# A nanobody against the helical face of a phasin

The target was a phasin family protein from Pseudomonadota, possibly a single domain of it: MSDAGEKLVEFKRAWMDADTSYVGDIQKAGNDPSLVQEIDANWWRHQANWSMAATAALEKNSTEIQDLLRDAKQANDSIKAGRARAEEIGALVRKSSTAADALSKLLKAVAS

The starting binder was a nanobody (VHH) of 112 residues: EVQLVESGGGLVQAGGSLRLSCVASGITSDDDSMAWYRQPPGNERDWVATISGRRIGYADSVKGRFTVSRDNAKNTLYLQMNSLEPEDTATYYCWDLREDIWGQGTLVTVSS

Backbone model:
């Protein structure tokens, strides 16, 4: 897998988790308007990250970039573990938001 | 194999309208997070619009002028572009977010 492909995997994983979980999360949160808004905002943040990564040249390979990539992978693994433990959707959305933040930092670092 | 084919591009004067189409062929996914991007000459691809189920989002630069829609019976994604300006000149691409498949693009040129 190319270096660009390795970086892209974590962006896509985070978006796919948000996308495949969306309907179930909205149903579980249906009587909490604030949580519904958080689920929607989180989905759009991950869509933006994945879309930008998919169109960007992800060629840089430095220690800073590798640290950010490791952080993104750890955040994504934590979301998967939380779903396996059937954690509350509020907790999962917050973990997903943390992953979105890590991925956004990675995009900023690659672009600079 | 899924393929995306854009059409509807051409030369139009400022203030005019065009409707772009993106037809999916082959074995398609039902679920259909699809996006429009554009690449101005000599620039990177920029996000234009995303449609996923009932979620629709637009770049600020096109809000109120562009409308994304689709006809699931025809596996076709549309972009209605109104009030076109020279800055809208670009090659327009459709993108299947989940399959990570791009069309070949259709050129839109807006003359002053």
């Amino acid at each position: 897998m190319s270096d660009a492909g390795e970086k892209l995997v974590e962006f896509k994983r985070a978006w796919m988790d948000a996308d495949t979980s969306y309907v179930g999360d909205i149903q579980k949160a249906g009587n909490d308007p604030s949580l519904v808004q958080e689920i929607d905002a989180n989905w759009w943040r991950h869509q933006a990250n994945w879309s930008m990564a998919a169109t960007a040249a992800l060629e840089k390979n430095s220690t800073e970039i590798q640290d950010l990539l490791r952080d993104a992978k750890q955040a994504n693994d934590s979301i998967k573990a939380g779903r396996a433990r059937a954690e509350e959707i509020g907790a999962l959305v917050r973990k997903s938001s943390t992953a979105a933040d890590a991925l956004s930092k990675l995009l900023k670092a690659v672009a600079s | 194999e899924v393929q995306l084919v854009e059409s509807g591009g051409g030369l139009v004067q400022a203030g005019g309208s065009l409707r772009l189409s993106c037809v999916a062929s082959g074995i398609t996914s039902d679920d259909d997070s699809m996006a429009w991007y554009r690449q101005p000459p000599g620039n990177e691809r920029d996000w234009v619009a995303t449609i996923s189920g009932r979620r629709i989002g637009y770049a600020d630069s096109v809000k109120g002028r562009f409308t994304v829609s689709r006809d699931n019976a025809k596996n076709t994604l549309y972009l209605q572009m109104n009030s076109l300006e020279p800055e809208d000149t670009a090659t327009y691409y459709c993108w299947d977010l989940r399959e990570d498949i791009w069309g070949q693009g259709t050129l839109v040129t807006v003359s002053s």

The site was a helical surface rich in aromatic residues, including the target's Trp15, Tyr22, Trp43, Trp44 and Trp50. Among them lay the charged Lys12 and Asp19 and the polar Gln47 and Ser51. The nanobody met this surface with all three CDR loops and part of its framework. Residues are numbered sequentially along each chain, not by an antibody scheme.

All structures and binding effects described here were predicted by computation, and none was measured. Each mutation was made in the binder and compared with the parent sequence, meaning the best design up to that point.

## CDR2 and the target's Trp43 and Trp44

Ser52Thr gave a much poorer predicted binder. Ser52 had rested against the target's Trp43, and with threonine there the complex could not be modelled with confidence. Threonine keeps the hydroxyl and adds only a methyl group, which suggested very little spare room beside the ring.

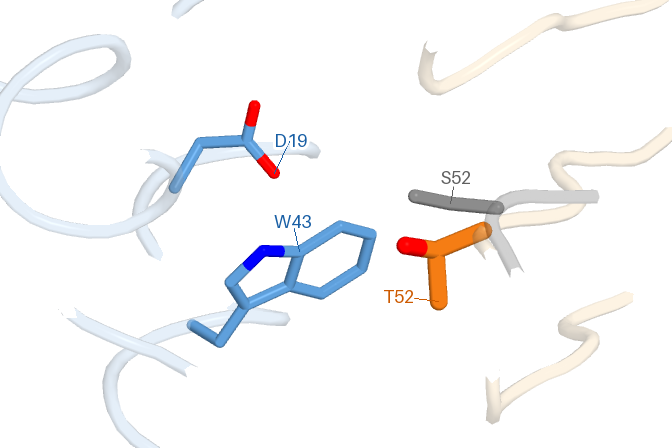
Ser52Thr beside the target's Asp19 and Trp43, with the old side chain in gray, the new one in orange and target residues in blue. Only one of the repeated predictions is pictured each time, with dashes for its possible hydrogen bonds; the text goes by what most predictions agree on, which may be fewer bonds.

Gly57Asn was expected to hurt binding. Gly57 only grazed the target's Trp44, yet the mutant had no dependable binding pose. So faint a contact did not explain the loss, although glycine can matter by allowing backbone angles that other residues resist.

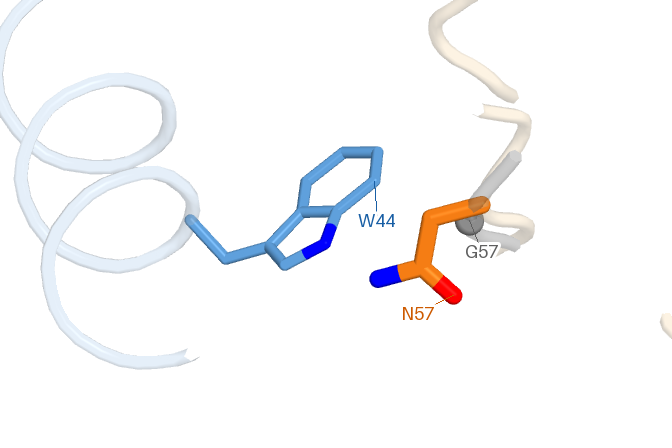
Gly57Asn near the target's Trp44.

With Ser52Lys, predicted binding fell sharply. A long, charged side chain replaced the compact serine against the target's Trp43, and no reliable pose emerged. Lysine can interact favorably with aromatic rings, but like threonine it may have been too large for this spot.

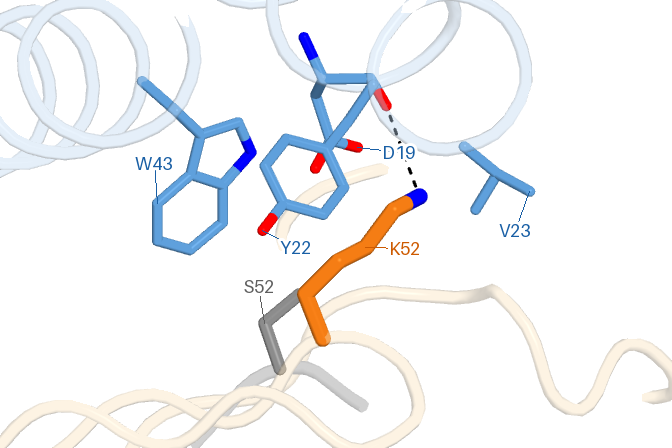
Ser52Lys among the target's Asp19, Tyr22, Val23 and Trp43.

Arg55Trp was also a far poorer predicted binder. Arg55 had formed a salt bridge with the target's Asp19 while lying against Tyr22 and Trp43, and the mutant's placement was uncertain. Arginine offers both a positive charge and a flat group suited to aromatic neighbors. Tryptophan supplies a flat surface without the charge, probably a poor exchange next to Asp19.

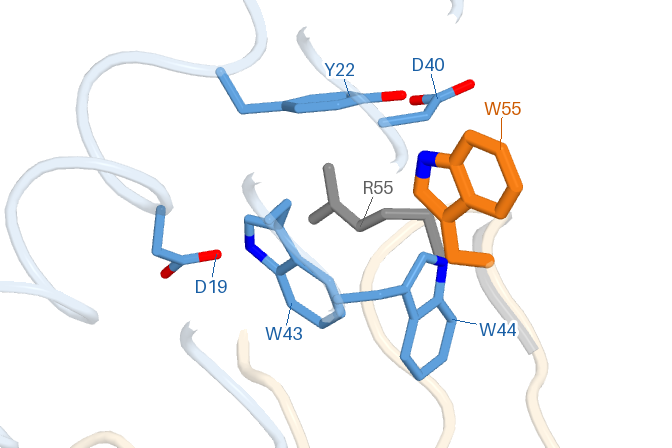
Arg55Trp laid onto the parent's pose, with the target's Asp19, Tyr22, Asp40, Trp43 and Trp44.

## CDR3 and CDR1 around the target's Trp50 and Trp15

Asp100His was expected to hurt considerably. In the parent sequence, Asp100 of CDR3 touched the target's Trp50. The histidine mutant could not be positioned reliably, so nothing supported stacking between the two rings. The bulkier imidazole may have been hard to accommodate.

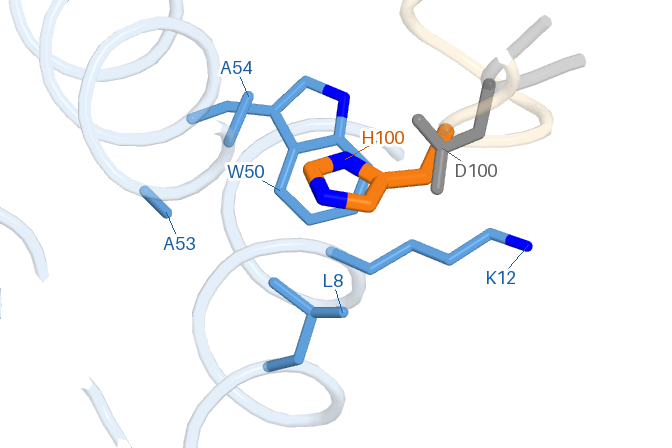
Asp100His with the target's Leu8, Lys12, Trp50, Ala53 and Ala54.

Arg98Gly made a much poorer predicted binder. Arg98 had hydrogen-bonded to the target's Lys12 through a backbone group, lain along Trp15 and Met16, and paired with Asp19. No trustworthy pose remained with glycine. Removing the side chain sacrificed both charge and packing surface, and it may also have loosened the loop.

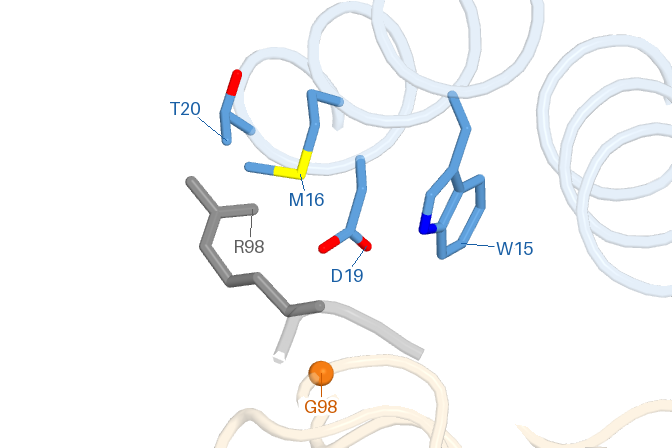
Arg98Gly opposite the target's Trp15, Met16, Asp19 and Thr20.

Ser33Tyr, in CDR1, was predicted to hurt badly. The small serine had sat against the target's Trp15, whereas the tyrosine mutant yielded no convincing complex. An aromatic partner can suit a tryptophan, but it needs space that this position probably lacked.

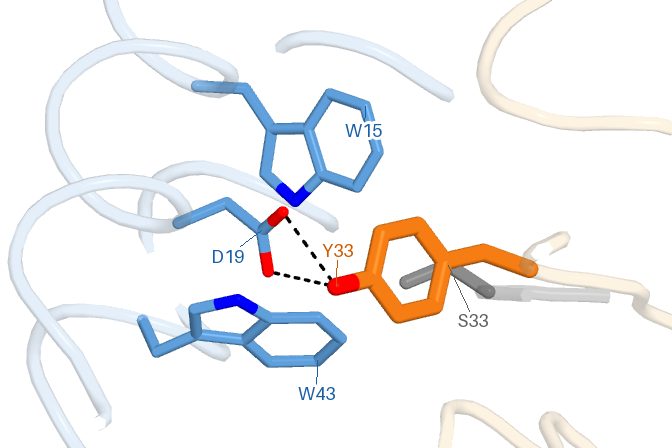
Ser33Tyr near the target's Trp15, Asp19 and Trp43.

## Positions 57 and 100, on opposite sides of the site

Gly57Tyr produced a far poorer predicted binder. In place of glycine's marginal contact with the target's Trp44, it offered a whole ring, but the resulting pose was unreliable. As with asparagine, crowding or backbone strain was a plausible cause.

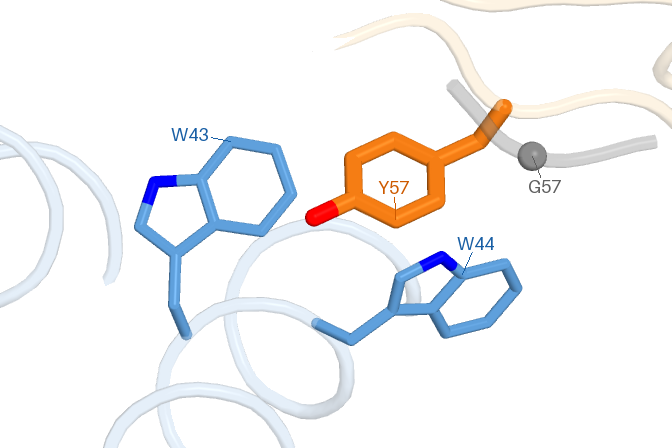
Gly57Tyr beside the target's Trp43 and Trp44.

Asp100Ser was expected to help. Where aspartate had touched the target's Trp50, serine instead made a hydrogen bond to the target's Lys12. Aspartate might seem the natural partner for a lysine, but it had formed no salt bridge there. Taken with the histidine result, this suggested that losing the negative charge was not sufficient, and that a small, neutral, polar group fitted best. Asp100Ser was carried forward in the new parent sequence.

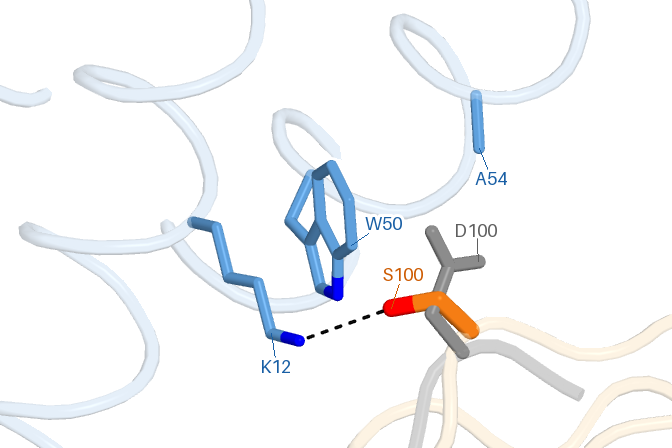
Asp100Ser with the target's Lys12, Trp50 and Ala54.

Gly57Glu was a much poorer predicted binder than this new parent. Glycine still made only glancing contact with the target's Trp44, and glutamate left the binding mode unresolved. A carboxylate is costly to shield from water, though charge could not account for the earlier losses with neutral residues.

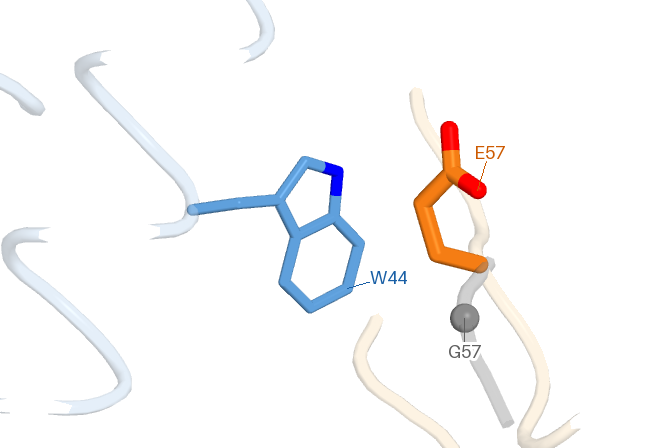
Gly57Glu near the target's Trp44.

Gly57Ser, too, was expected to hurt severely. Even this small addition beside the target's Trp44 left no credible pose. The predicted penalty at position 57 therefore did not simply grow with size, which pointed toward a need for glycine itself.

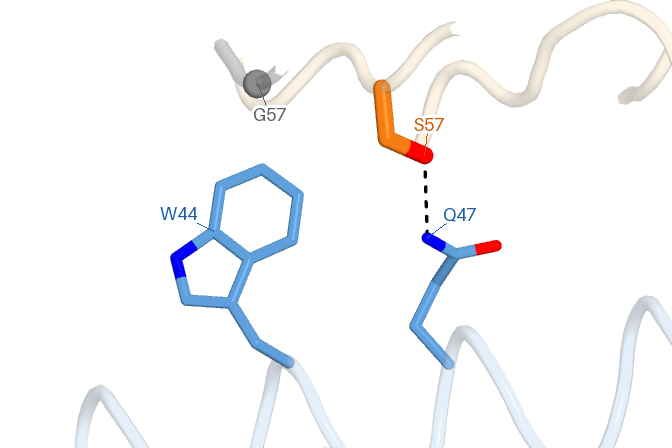
Gly57Ser with the target's Trp44 and Gln47.

## The contacts surrounding the target's Trp15

Leu97Gln lowered predicted binding steeply. Leu97 of CDR3 had nestled among the target's Trp15, Gln47 and Trp50, with a backbone-mediated hydrogen bond to Trp50. The mutant could not be placed with any certainty. Glutamine is of similar size, but its polar amide was probably a poor substitute for hydrocarbon between the indole rings.

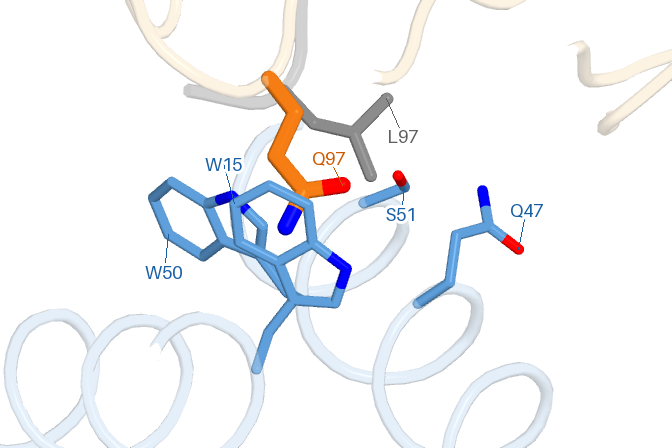
Leu97Gln superimposed on the parent's pose, with the target's Trp15, Gln47, Trp50 and Ser51.

Leu97Phe likewise gave a far poorer predicted binder. Phenylalanine kept the position nonpolar, yet no dependable pose preserved leucine's fit against the target's Trp15, Gln47 and Trp50. Together, the two mutants suggested that shape mattered as well as hydrophobicity, with a branched aliphatic group fitting where a rigid ring did not.

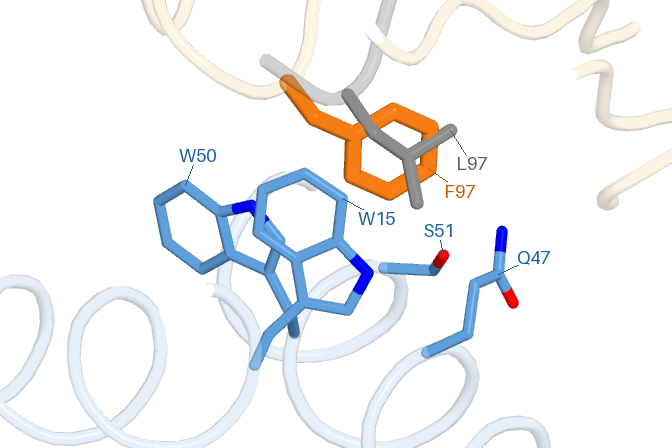
Leu97Phe among the target's Trp15, Gln47, Trp50 and Ser51.

Ser33Pro was expected to hurt. Proline kept serine's contact with the target's Trp15, but the binder's Arg98 lost its own packing against that ring. The mutation may thus have disturbed a contact shared between CDR1 and CDR3. Proline and tyrosine both take up more room than serine, consistent with a closely fitted position.

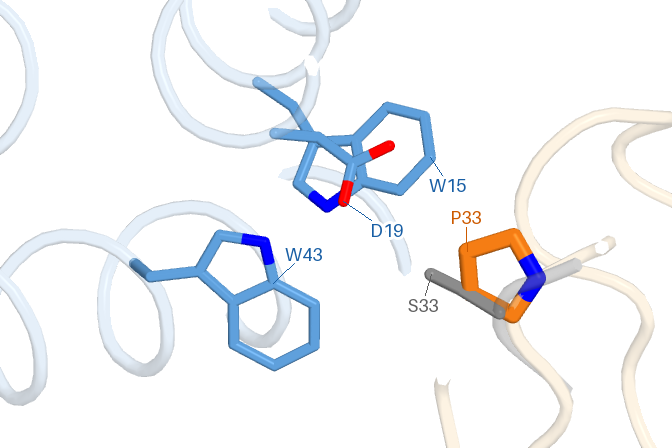
Ser33Pro with the target's Trp15, Asp19 and Trp43.

For Arg98Asp, the result was a much poorer predicted binder. In the current parent, Arg98 retained its backbone hydrogen bond with the target's Lys12, its contact with Trp15 and its salt bridge to Asp19. The mutant's pose was uncertain. Aspartate would offer less surface to Trp15 and could repel the carboxylate that arginine had attracted.

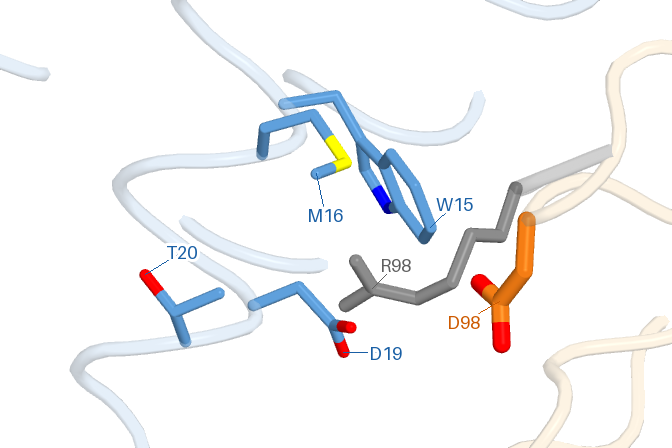
Arg98Asp laid onto the parent's pose, opposite the target's Trp15, Met16, Asp19 and Thr20.

## CDR2 and CDR3 across the aromatic face

Gly57Val was predicted to hurt greatly. A branched, nonpolar group replaced the glycine that had brushed the target's Trp44, and the model settled on no reliable arrangement. Polar, acidic, aromatic and aliphatic replacements had all lowered predicted binding. A conformational role for glycine would fit this pattern, although the contacts could not establish it.

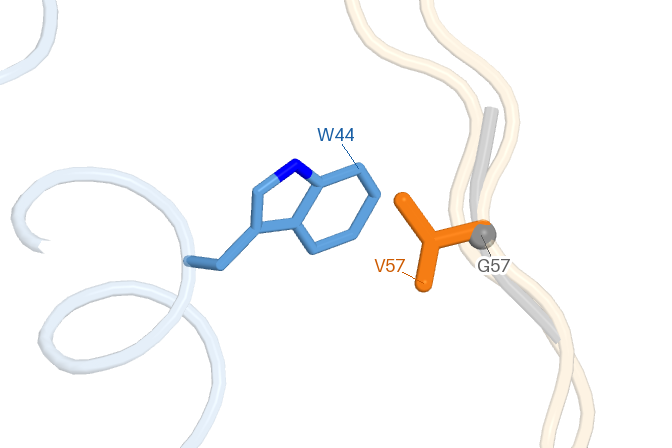
Gly57Val overlaid on the parent's pose, beside the target's Trp44.

Arg98Asn gave a far poorer predicted binder. Arginine's links to the target's Lys12, Trp15 and Asp19 gave way to a poorly defined complex. Asparagine is neutral, so repulsion could not be the common explanation at this position. Glycine, aspartate and asparagine all lack arginine's reach and positive charge, and the mutants did not separate those two properties.

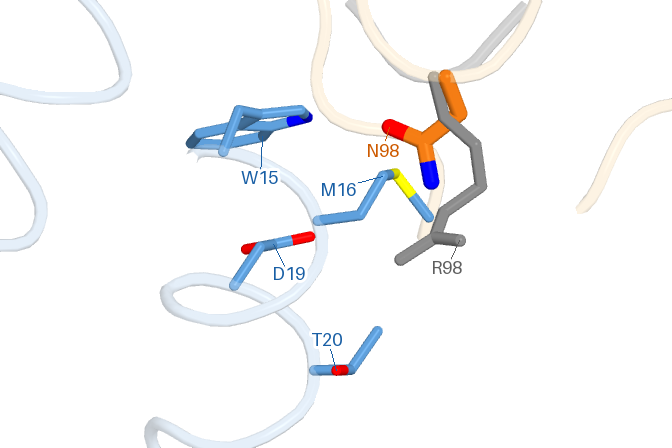
Arg98Asn with the target's Trp15, Met16, Asp19 and Thr20.

Thr50Asn was expected to hurt substantially. The binder's Thr50, in CDR2, had touched the target's Trp44 and Gln47 and hydrogen-bonded to the latter. With asparagine, the pose became doubtful. An amide can also form hydrogen bonds, but it places its polar atoms differently and lacks threonine's methyl group, so it probably could not serve both roles.

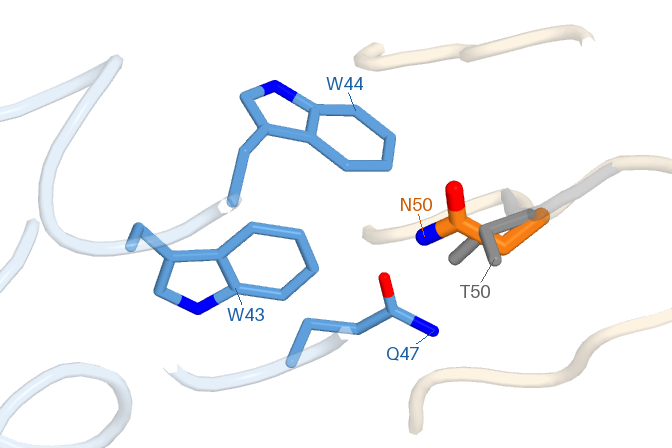
Thr50Asn mapped onto the parent's pose, with the target's Trp43, Trp44 and Gln47.

Trp95Phe was a much better predicted binder. Trp95 of CDR3 had lain against the target's Trp50 and Ala54 and hydrogen-bonded to Ser51. Phenylalanine kept the packing and gave up the hydrogen bond, so its own contacts did not explain the gain. The smaller ring may have let the surrounding surfaces settle together more closely. Trp95Phe was retained.

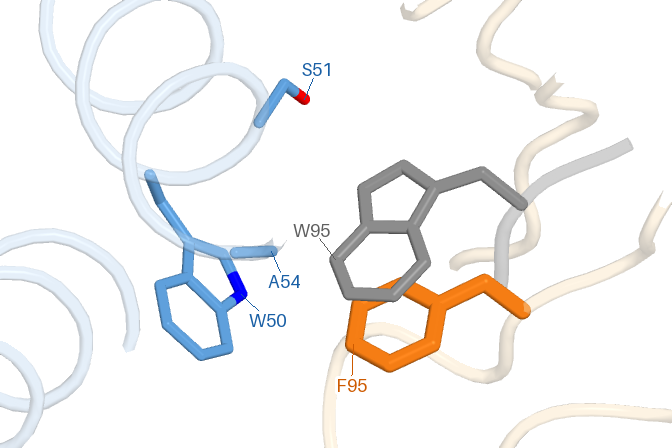
Trp95Phe with the target's Trp50, Ser51 and Ala54.

## The assembled interface

The best design was Asp100Ser + Trp95Phe, a far better predicted binder than the starting nanobody, with a confidently modelled interface.

Its sequence was: EVQLVESGGGLVQAGGSLRLSCVASGITSDDDSMAWYRQPPGNERDWVATISGRRIGYADSVKGRFTVSRDNAKNTLYLQMNSLEPEDTATYYCFDLRESIWGQGTLVTVSS

Several unmutated residues made contacts absent from the starting model. The binder's Ser33 hydrogen-bonded to the target's Asp19. In the framework, Arg45 reached the target's Thr55 and Trp47 rested on the target's Ser51, joining Tyr37 and Trp102 along that stretch of helix.

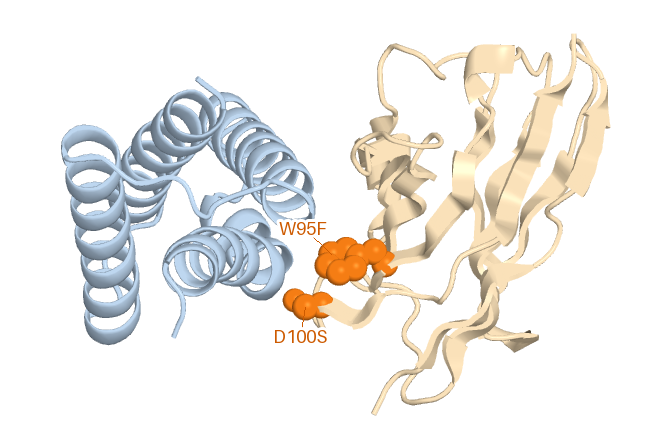
The final complex, with the target in pale blue, the binder in pale orange and the side chains changed from the start as orange spheres.

## What this target wanted from a binder

The predictions favored long, positively charged side chains around the target's Asp19. Arginines at binder positions 55 and 98 each paired with that carboxylate while packing against aromatic residues. At the target's Trp50, they favored nonpolar groups of the appropriate shape: leucine at position 97, which also touched Trp15, and phenylalanine in preference to tryptophan at position 95.

Elsewhere, the preferred residues were small. These were serine at binder position 33 against the target's Trp15, serine at 52 against Trp43, threonine at 50 bonded to Gln47, serine at 100 bonded to Lys12, and glycine at 57 despite its minimal contact.

The predictions argued against replacing either arginine with a neutral or acidic residue, putting an amide at position 50 or 97, enlarging the serines, or adding a side chain at 57. Although the target's surface was rich in aromatic rings, every ring introduced at a nonaromatic position was expected to hurt, and both computed gains came from making a side chain smaller.